# Redesigning a minibinder for UPF0311 protein Clocel_4282

Our target was the UPF0311 protein Clocel_4282, from Bacillota.

Target sequence: MLLEANLVLTLIVETGESEEVGNTPRGYLKVVPIKGGSFFGVNVKGKVLPGGYDWNTVINNDTEHHLSKYILKTDDGTYISIENEGYLELKEEHSNRIKTSSRFEVTEGKYDWLNSGVYVGSLEVGKTESPSKNIKIFKMK

Starting binder: MKKIEEYVDYENVFDAFLDAIQVLPDNTDAETDKRIALDEVGEDSITFLATADGEEYEITLYN

Folding the sequences together gives this model.
Amino acid sequence: MLLEANLVLTLIVETGESEEVGNTPRGYLKVVPIKGGSFFGVNVKGKVLPGGYDWNTVINNDTEHHLSKYILKTDDGTYISIENEGYLELKEEHSNRIKTSSRFEVTEGKYDWLNSGVYVGSLEVGKTESPSKNIKIFKMK
Amino acid sequence: MKKIEEYVDYENVFDAFLDAIQVLPDNTDAETDKRIALDEVGEDSITFLATADGEEYEITLYN
């Protein structure tokens, strides 16, 4: 099998207004607070907990680096740590999607399959005035 | 097997993969399993095999 994946999680992450940190040795940094949201997948759903930030660094005016770490809470009460990282090439005309990789941490139990594997996906910024990010996460087979 | 054909300006196989999943019907339950696999890379097209909501799809993206 050449390239195969399962869509395992879809997230709608509510965000707030960015706060400008400014120029740093890694580039121009701003942070976008995470205010909440929801997520779902096969046999799992719940809420995005408020807290944390999306760290957005503009590198050499060509590339945005995005890094975020936050907590998901399933409807049945399990906490899942997610770290989502990606790059957006600013000069690409047809891509408003950030290609991402994800890493999870969760306690032993129903959701511990998240602790292993290769997770890739996309992040798209919502088009409405209510700021949100739509994230799809695939587990590679 | 249902067939979906779209003209998409993809730059690489990963972008086409993401585009292919987005052309699947979004009328599925959030808890429904969705799978996608690369099937064929042609000169001006890429074909994926996918499942969603128990339905099988052949998705061809033309560049």
């Amino acid at each position: 099998m050449l390239l195969e994946a399962n869509l395992v999680l879809t997230l709608i992450v509510e965000t707030g207004e960015s706060e400008e940190v400014g120029n740093t040795p890694r580039g121009y940094l701003k942070v976008v607070p995470i205010k909440g949201g929801s997520f779902f997948g096969v046999n799992v759903k719940g809420k995005v907990l408020p807290g944390g930030y999306d760290w957005n660094t503009v590198i050499n005016n060509d590339t945005e680096h995005h890094l975020s770490k936050y907590i998901l809470k399933t409807d049945d009460g399990t906490y899942i740590s997610i770290e989502n990282e990606g790059y957006l090439e600013l000069k690409e005309e047809h891509s408003n999607r950030i290609k991402t990789s994800s890493r999870f941490e969760v306690t032993e139990g129903k959701y511990d399959w998240l602790n292993s594997g290769v997770y890739v996906g996309s992040l798209e910024v919502g088009k409405t005035e209510s700021p949100s990010k739509n994230i799809k996460i695939f587990k590679m087979k | 097997m249902k067939k979906i054909e779209e003209y998409v300006d993809y730059e690489n196989v990963f972008d086409a993969f993401l585009d292919a999943i987005q052309v699947l019907p979004d009328n599925t339950d959030a808890e429904t399993d969705k799978r996608i696999a690369l099937d064929e890379v042609g000169e001006d097209s890429i074909t994926f095999l996918a499942t969603a909501d128990g339905e099988e799809y052949e998705i061809t993206l033309y560049n």

Every structure and outcome here was predicted by computation, and none was measured.

## Round 1: Y10R, I21F, A30L

After Y10R, I21F and A30L, the binder was predicted to bind more loosely than the starting design, which remained the running best. Ile21, on the binder's helix, had rested against target Phe138, and Ala30, in a loop, against target Phe40. Binder Tyr10 had no lasting contact. Larger side chains may have crowded those rings, but the variant could not be placed reliably enough to tell.

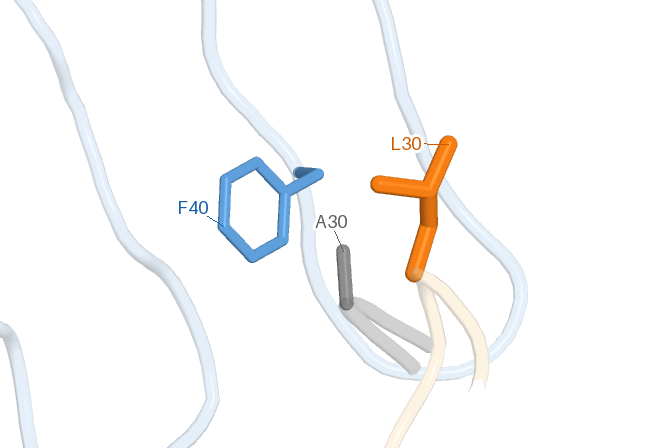
A30L beside target Phe40, with the old side chain gray, the new one orange and the target blue. The close-ups each come from a single predicted structure, whose polar contacts are dashed; only those that persist from model to model count as bonds in the text.

## Round 2: F14D, L38V

F14D and L38V weakened predicted binding. The binder's helical Phe14 had leaned on target Lys99 and Val120, while its strand residue Leu38 had met target Leu3 through packing and backbone hydrogen bonding. No dependable complex emerged, though both mutations removed nonpolar surface, a plausible cost.

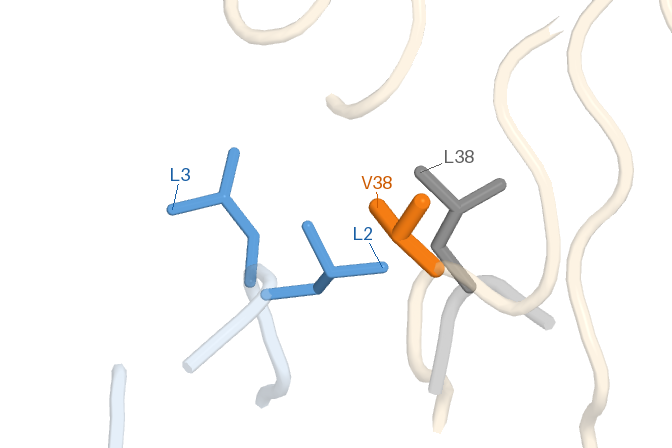
L38V near target Leu2 and Leu3.

## Round 3: N12Q, Q22Y, R35Y

For the mutant with N12Q, Q22Y and R35Y, predicted binding was greatly diminished. Binder Asn12 had only grazed target Lys99, whereas binder Gln22 and Arg35 had lain against target Arg97 and Asn6, respectively. Rigid rings may have fitted less well than flexible polar chains, but the variant's placement was uncertain.

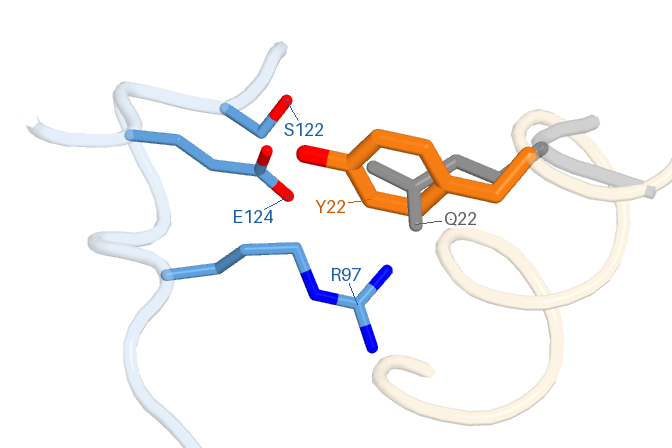
Q22Y, laid onto the earlier design's pose, with target Arg97, Ser122 and Glu124.

## Round 4: I36F, A37K, L38E

After I36F, A37K and L38E, looser binding was predicted. Consider how this binder strand had run alongside the target's: Ile36 and Leu38 formed backbone hydrogen bonds with target Ala5 and Leu3, and Ala37 touched target Glu4. Putting a charge beside nonpolar Leu3 could have been costly, although there was no trustworthy structure to check.

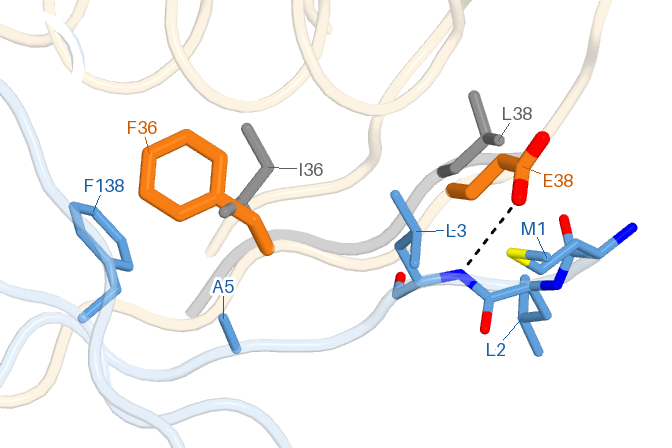
L38E and I36F with target Leu3, Ala5 and Phe138.

## Round 5: F14R, Q22D

F14R and Q22D sharply weakened modelled binding. On the binder's helix, Phe14 had contacted target Lys99 and Val120, and Gln22 target Arg97. You might expect aspartate to suit that arginine, but the other mutation put a positive charge where a ring had met a lysine. With the binding mode unresolved, their effects could not be separated.

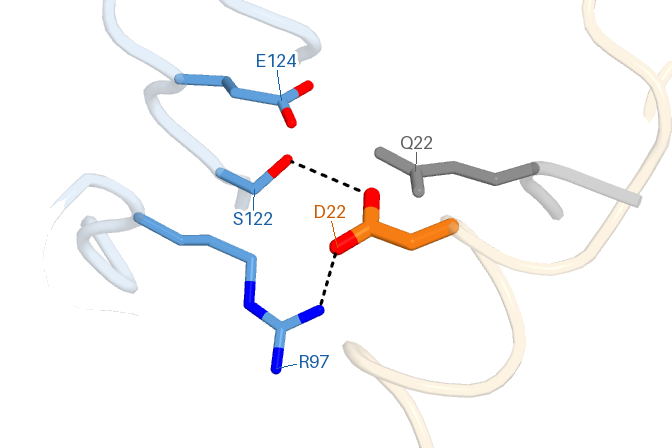
Q22D near target Arg97, Ser122 and Glu124.

## Round 6: F17Y, D19T

With F17Y and D19T, expected binding was much reduced. The binder's helix had set Phe17 against target Ala5 and Phe138, and Asp19 in a salt bridge with target Arg97. Burying a hydroxyl or removing the charge might each have hurt, but the prediction offered no firm arrangement.

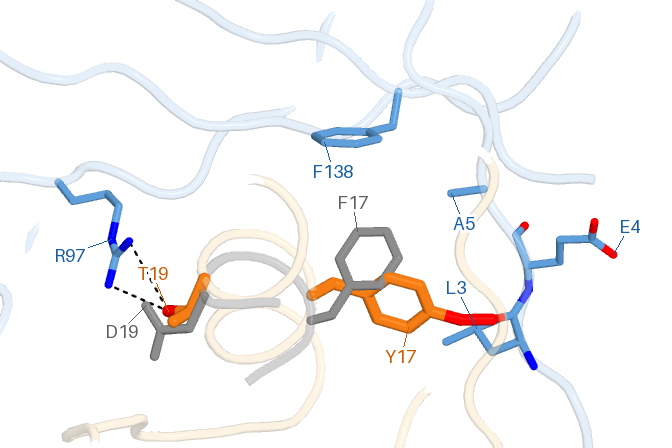
F17Y and D19T with target Ala5, Arg97 and Phe138.

## Round 7: A30V, I36F

After A30V and I36F, the binder was expected to hold less tightly. Its Ala30 had touched target Phe40, and its Ile36 had paired with the backbone of target Ala5. Both mutations added bulk, so crowding was possible, though the new contacts could not be established.

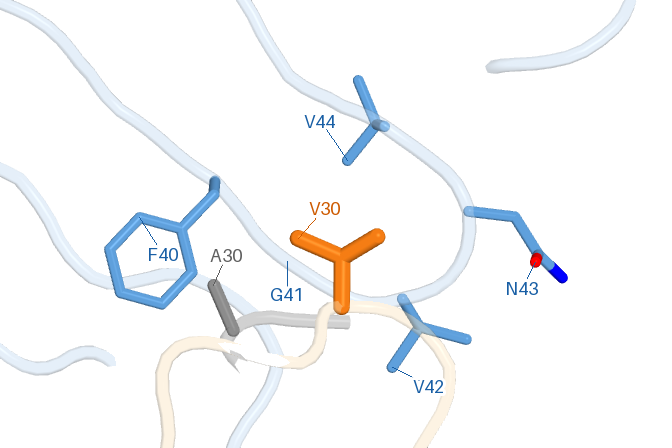
A30V beside target Phe40, Gly41 and Val42.

## Round 8: D15Q, K34L, I36N

D15Q, K34L and I36N greatly weakened predicted binding, leaving the starting design as the running best. Binder Asp15 had formed a salt bridge with target Lys99, which neutral glutamine could not reproduce. Binder Lys34 and Ile36 had paired with target Leu7 and Ala5. No convincing complex appeared, but asparagine, a poorer strand former than isoleucine, may have undermined that pairing.

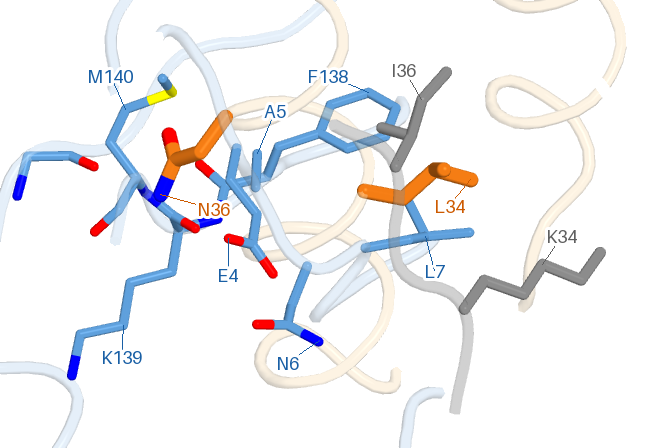
K34L and I36N, laid onto the earlier design's pose, with target Ala5, Leu7 and Phe138.

## Round 9: T32E, K34A, R35S

For the mutant with T32E, K34A and R35S, predicted binding was greatly enhanced, and it became the running best. Notice what the shorter strand residues kept: Ala34 still touched and hydrogen-bonded with target Leu7, and Ser35 still met target Asn6. What disappeared was the positive charge of binder Arg35 near target Lys141. In the binder's loop, Thr32 had skimmed target Val42, and Glu32 found no steady partner.

The binder also shifted. Its Phe14 reached target Leu3, and its Ile21 gained contact with target Gly121 and a backbone hydrogen bond to target Lys136. Less repulsion and less bulk plausibly allowed a better fit.

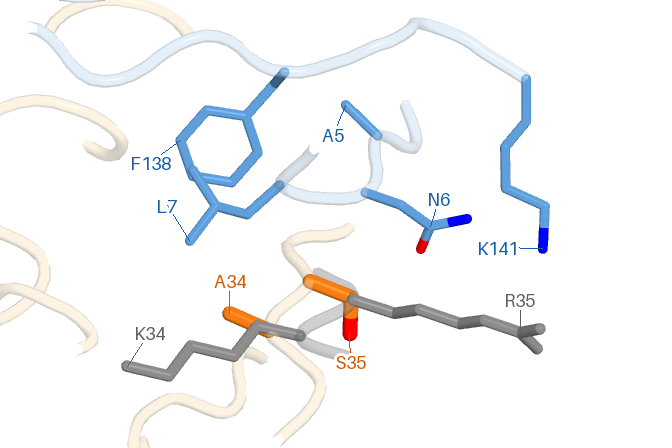
R35S and K34A with target Asn6, Leu7 and Lys141.

## Round 10: V23A, L24F, D29W

After V23A, L24F and D29W, the binder was predicted to bind about as before, so the mutations were not kept. Binder Leu24 had made a backbone hydrogen bond to target Lys136; Phe24 instead lay against that residue and target Phe138. Binder positions 23 and 29 stayed at the fringe. Elsewhere, binder Glu6 gained a salt bridge with target Arg97 while binder Ile21 lost its hydrogen bond, so gains and losses may have cancelled.

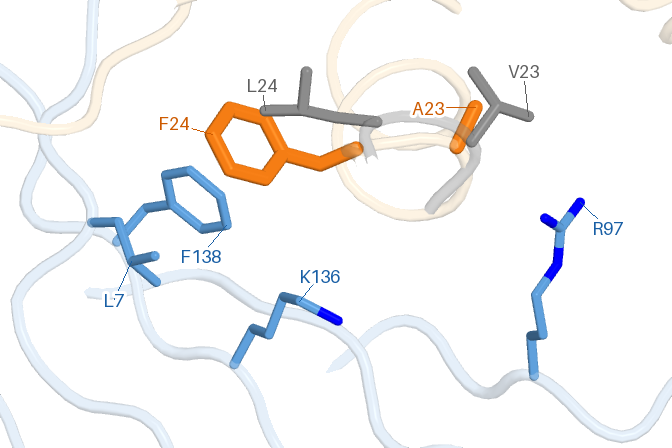
L24F and V23A with target Arg97, Lys136 and Phe138.

## Round 11: D15E, A34M, I36Y

D15E, A34M and I36Y severely weakened computed binding. Binder Asp15 had held target Lys99 by a salt bridge and a backbone hydrogen bond, while binder Ala34 and Ile36 had fitted against target Leu7 and Phe138. Every replacement was larger, suggesting limited room, but the variant had no well-defined position.

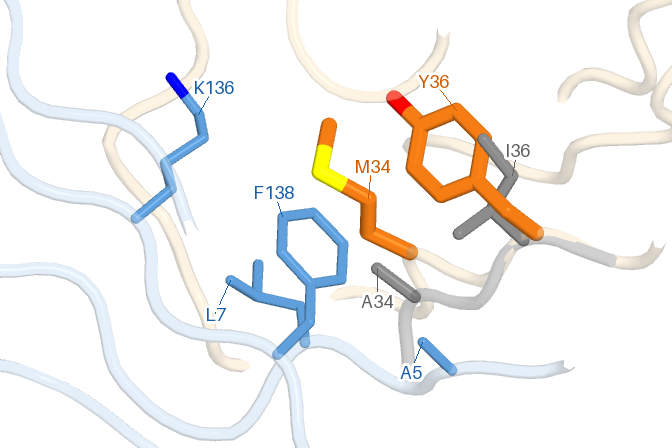
I36Y and A34M with target Ala5, Leu7 and Phe138.

## Round 12: F14W, F17W, Q22V

With F14W, F17W and Q22V, predicted binding was greatly diminished. Like the phenylalanines before them, both tryptophans touched target Leu3, and both also reached target Val120. Binder Trp17 even hydrogen-bonded to the backbone of target Leu3, and Val22 kept the contact with target Arg97. Binder Ile21 lost its bond to target Lys136, but that had also happened in round 10 without penalty. The contacts did not explain so large a drop.

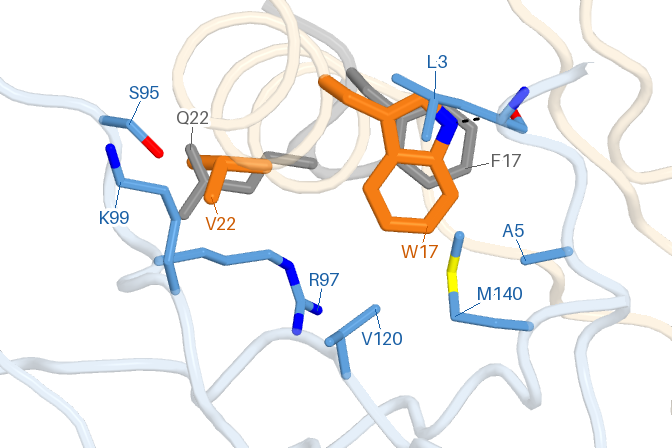
F17W and Q22V with target Leu3, Arg97, Val120 and Met140.

## Round 13: A34K, S35R

After A34K and S35R, the binder was predicted to bind far more loosely. This restored the original strand while keeping Glu32. Binder Arg35 gained a salt bridge with target Glu4, but again sat near target Lys141. The strand pairing survived, yet the binder moved, and its Phe14 and Ile21 lost the contacts gained in round 9. We can therefore credit Ala34 and Ser35 as a pair, without knowing which mattered more.

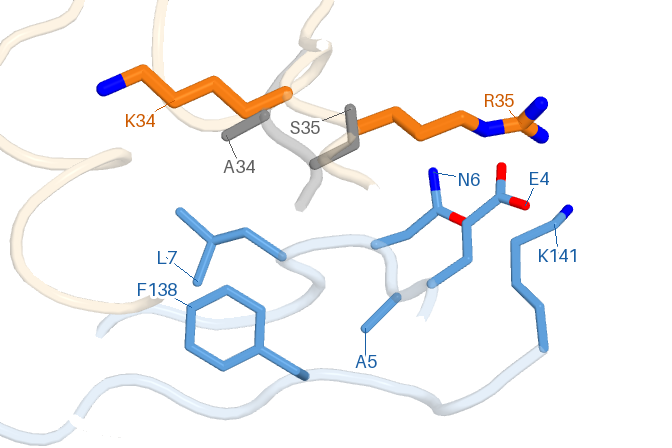
S35R and A34K with target Glu4, Asn6, Leu7 and Lys141.

## Round 14: Q22N, L38T

Q22N and L38T strengthened predicted binding, replacing the round 9 design as the running best. Binder Asn22, one carbon shorter than glutamine, stayed against target Arg97 and added a hydrogen bond to target Ser122. Binder Thr38 kept the strand pairing, trading leucine's packing with target Leu3 for a further hydrogen bond to that residue's backbone and contact with target Leu2. Binder Asp26 also gained a salt bridge with target Arg97. Any of these could have helped.

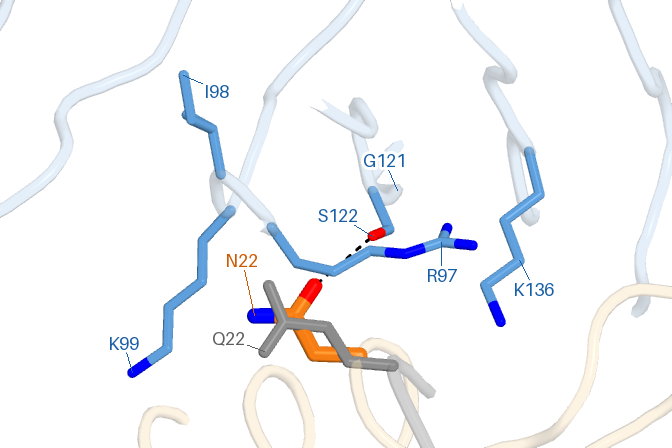
Q22N with target Arg97 and Ser122.

## Round 15: I21D, I36F

For the mutant with I21D and I36F, modelled binding was far weaker. Binder Ile21 had nestled against target Gly121 and Phe138; Asp21 still touched the ring and formed a salt bridge with target Lys136. Binder Phe36 kept isoleucine's partners, target Ala5 and Phe138. But the binder shifted, its Phe14 leaving target Leu3 and its Phe17 leaving target Glu4 and Met140. The new salt bridge apparently could not repay that lost packing.

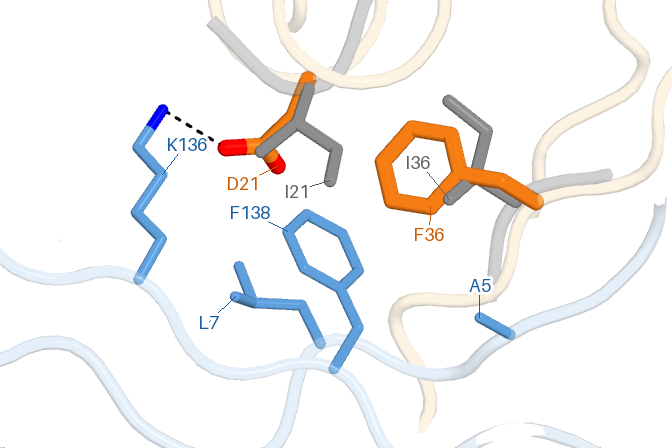
I21D and I36F, with the old binder laid onto the new pose, near target Ala5, Lys136 and Phe138.

## Round 16: D19S, P25L, T38L

After D19S, P25L and T38L, the binder was predicted to bind more tightly and became the running best. Its Pro25 had scarcely reached target Lys136, whereas Leu25 lay across target Arg97, Lys136 and Phe138. Leucine plausibly suited both the ring and the hydrocarbon stems of those charged residues. Binder Ser19 replaced aspartate's salt bridge to target Lys99 with a hydrogen bond, and Leu38 restored the packing against target Leu3. Backbone bonding to target Lys136 passed from binder Ile21 and Leu24 to Ala30. No single mutation could claim the gain.

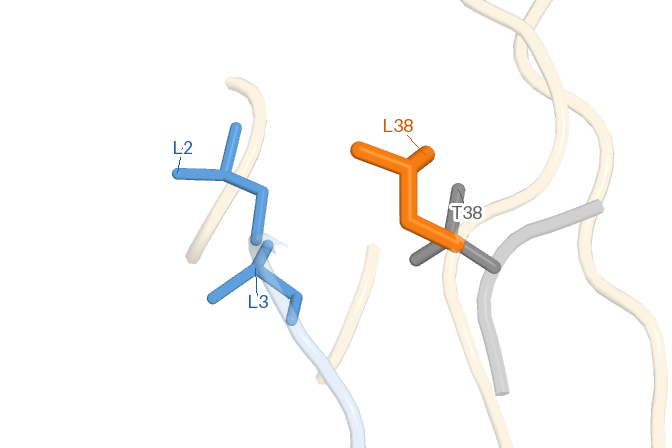
T38L beside target Leu2 and Leu3.

## Round 17: F17V, S19R, E32Y

F17V, S19R and E32Y greatly weakened predicted binding and were not kept. Binder Phe17 had spanned target Leu3, Glu4, Ala5 and Met140; valine reached only Leu3. Binder Arg19 formed a salt bridge with target Glu92, but brought a positive charge near target Lys99, serine's former partner. Binder Tyr32, like Glu32, touched target Phe40. Lost packing and repulsion were both reasonable suspects.

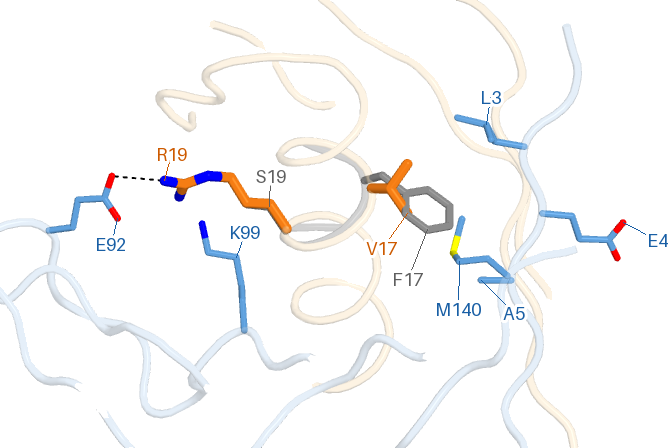
F17V and S19R with target Leu3, Glu92, Lys99 and Met140.

## The final design

The best design came from round 16. It carried D19S, Q22N, P25L, T32E, K34A and R35S, had a confidently modelled interface, and was predicted to bind far better than the starting binder.

Final sequence: MKKIEEYVDYENVFDAFLSAINVLLDNTDAEEDASIALDEVGEDSITFLATADGEEYEITLYN

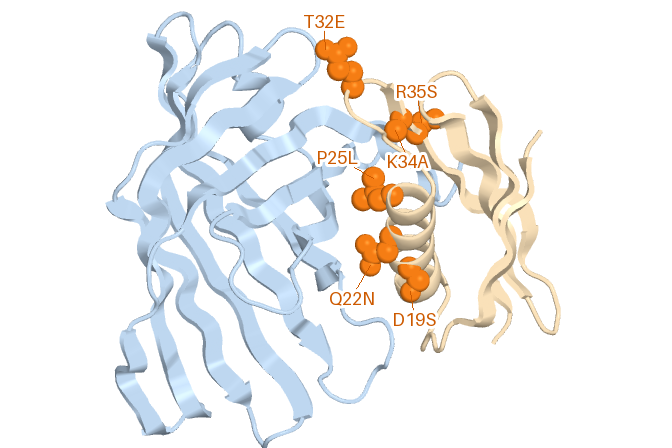
The whole final complex, with the target pale blue, the binder pale orange and the side chains that differ from the start as orange spheres.

So what did this target want? The predictions favored a binder strand whose positions 34, 36 and 38 paired with the backbones of target Leu7, Ala5 and Leu3. The clearest preference was for small, neutral Ala34 and Ser35 over lysine and arginine. Binder position 38 accommodated leucine or threonine, while every variant replacing Ile36 fared worse, always alongside other mutations.

On the binder's helix, the predictions favored Phe14 and Phe17 against target Leu3, and aliphatic Ile21 and Leu25 against target Phe138. Acidic or small polar residues served the basic patch: binder Asp15 and Ser19 for target Lys99, and binder Asn22 and Asp26 for target Arg97, with the asparagine also reaching target Ser122.

Bearing in mind that the mutations came in groups, the predictions favored avoiding positive charge near target Lys99 and Lys141, aromatic rings at binder position 36, charge at binder position 21, and either larger or smaller replacements for the binder's Phe14 and Phe17.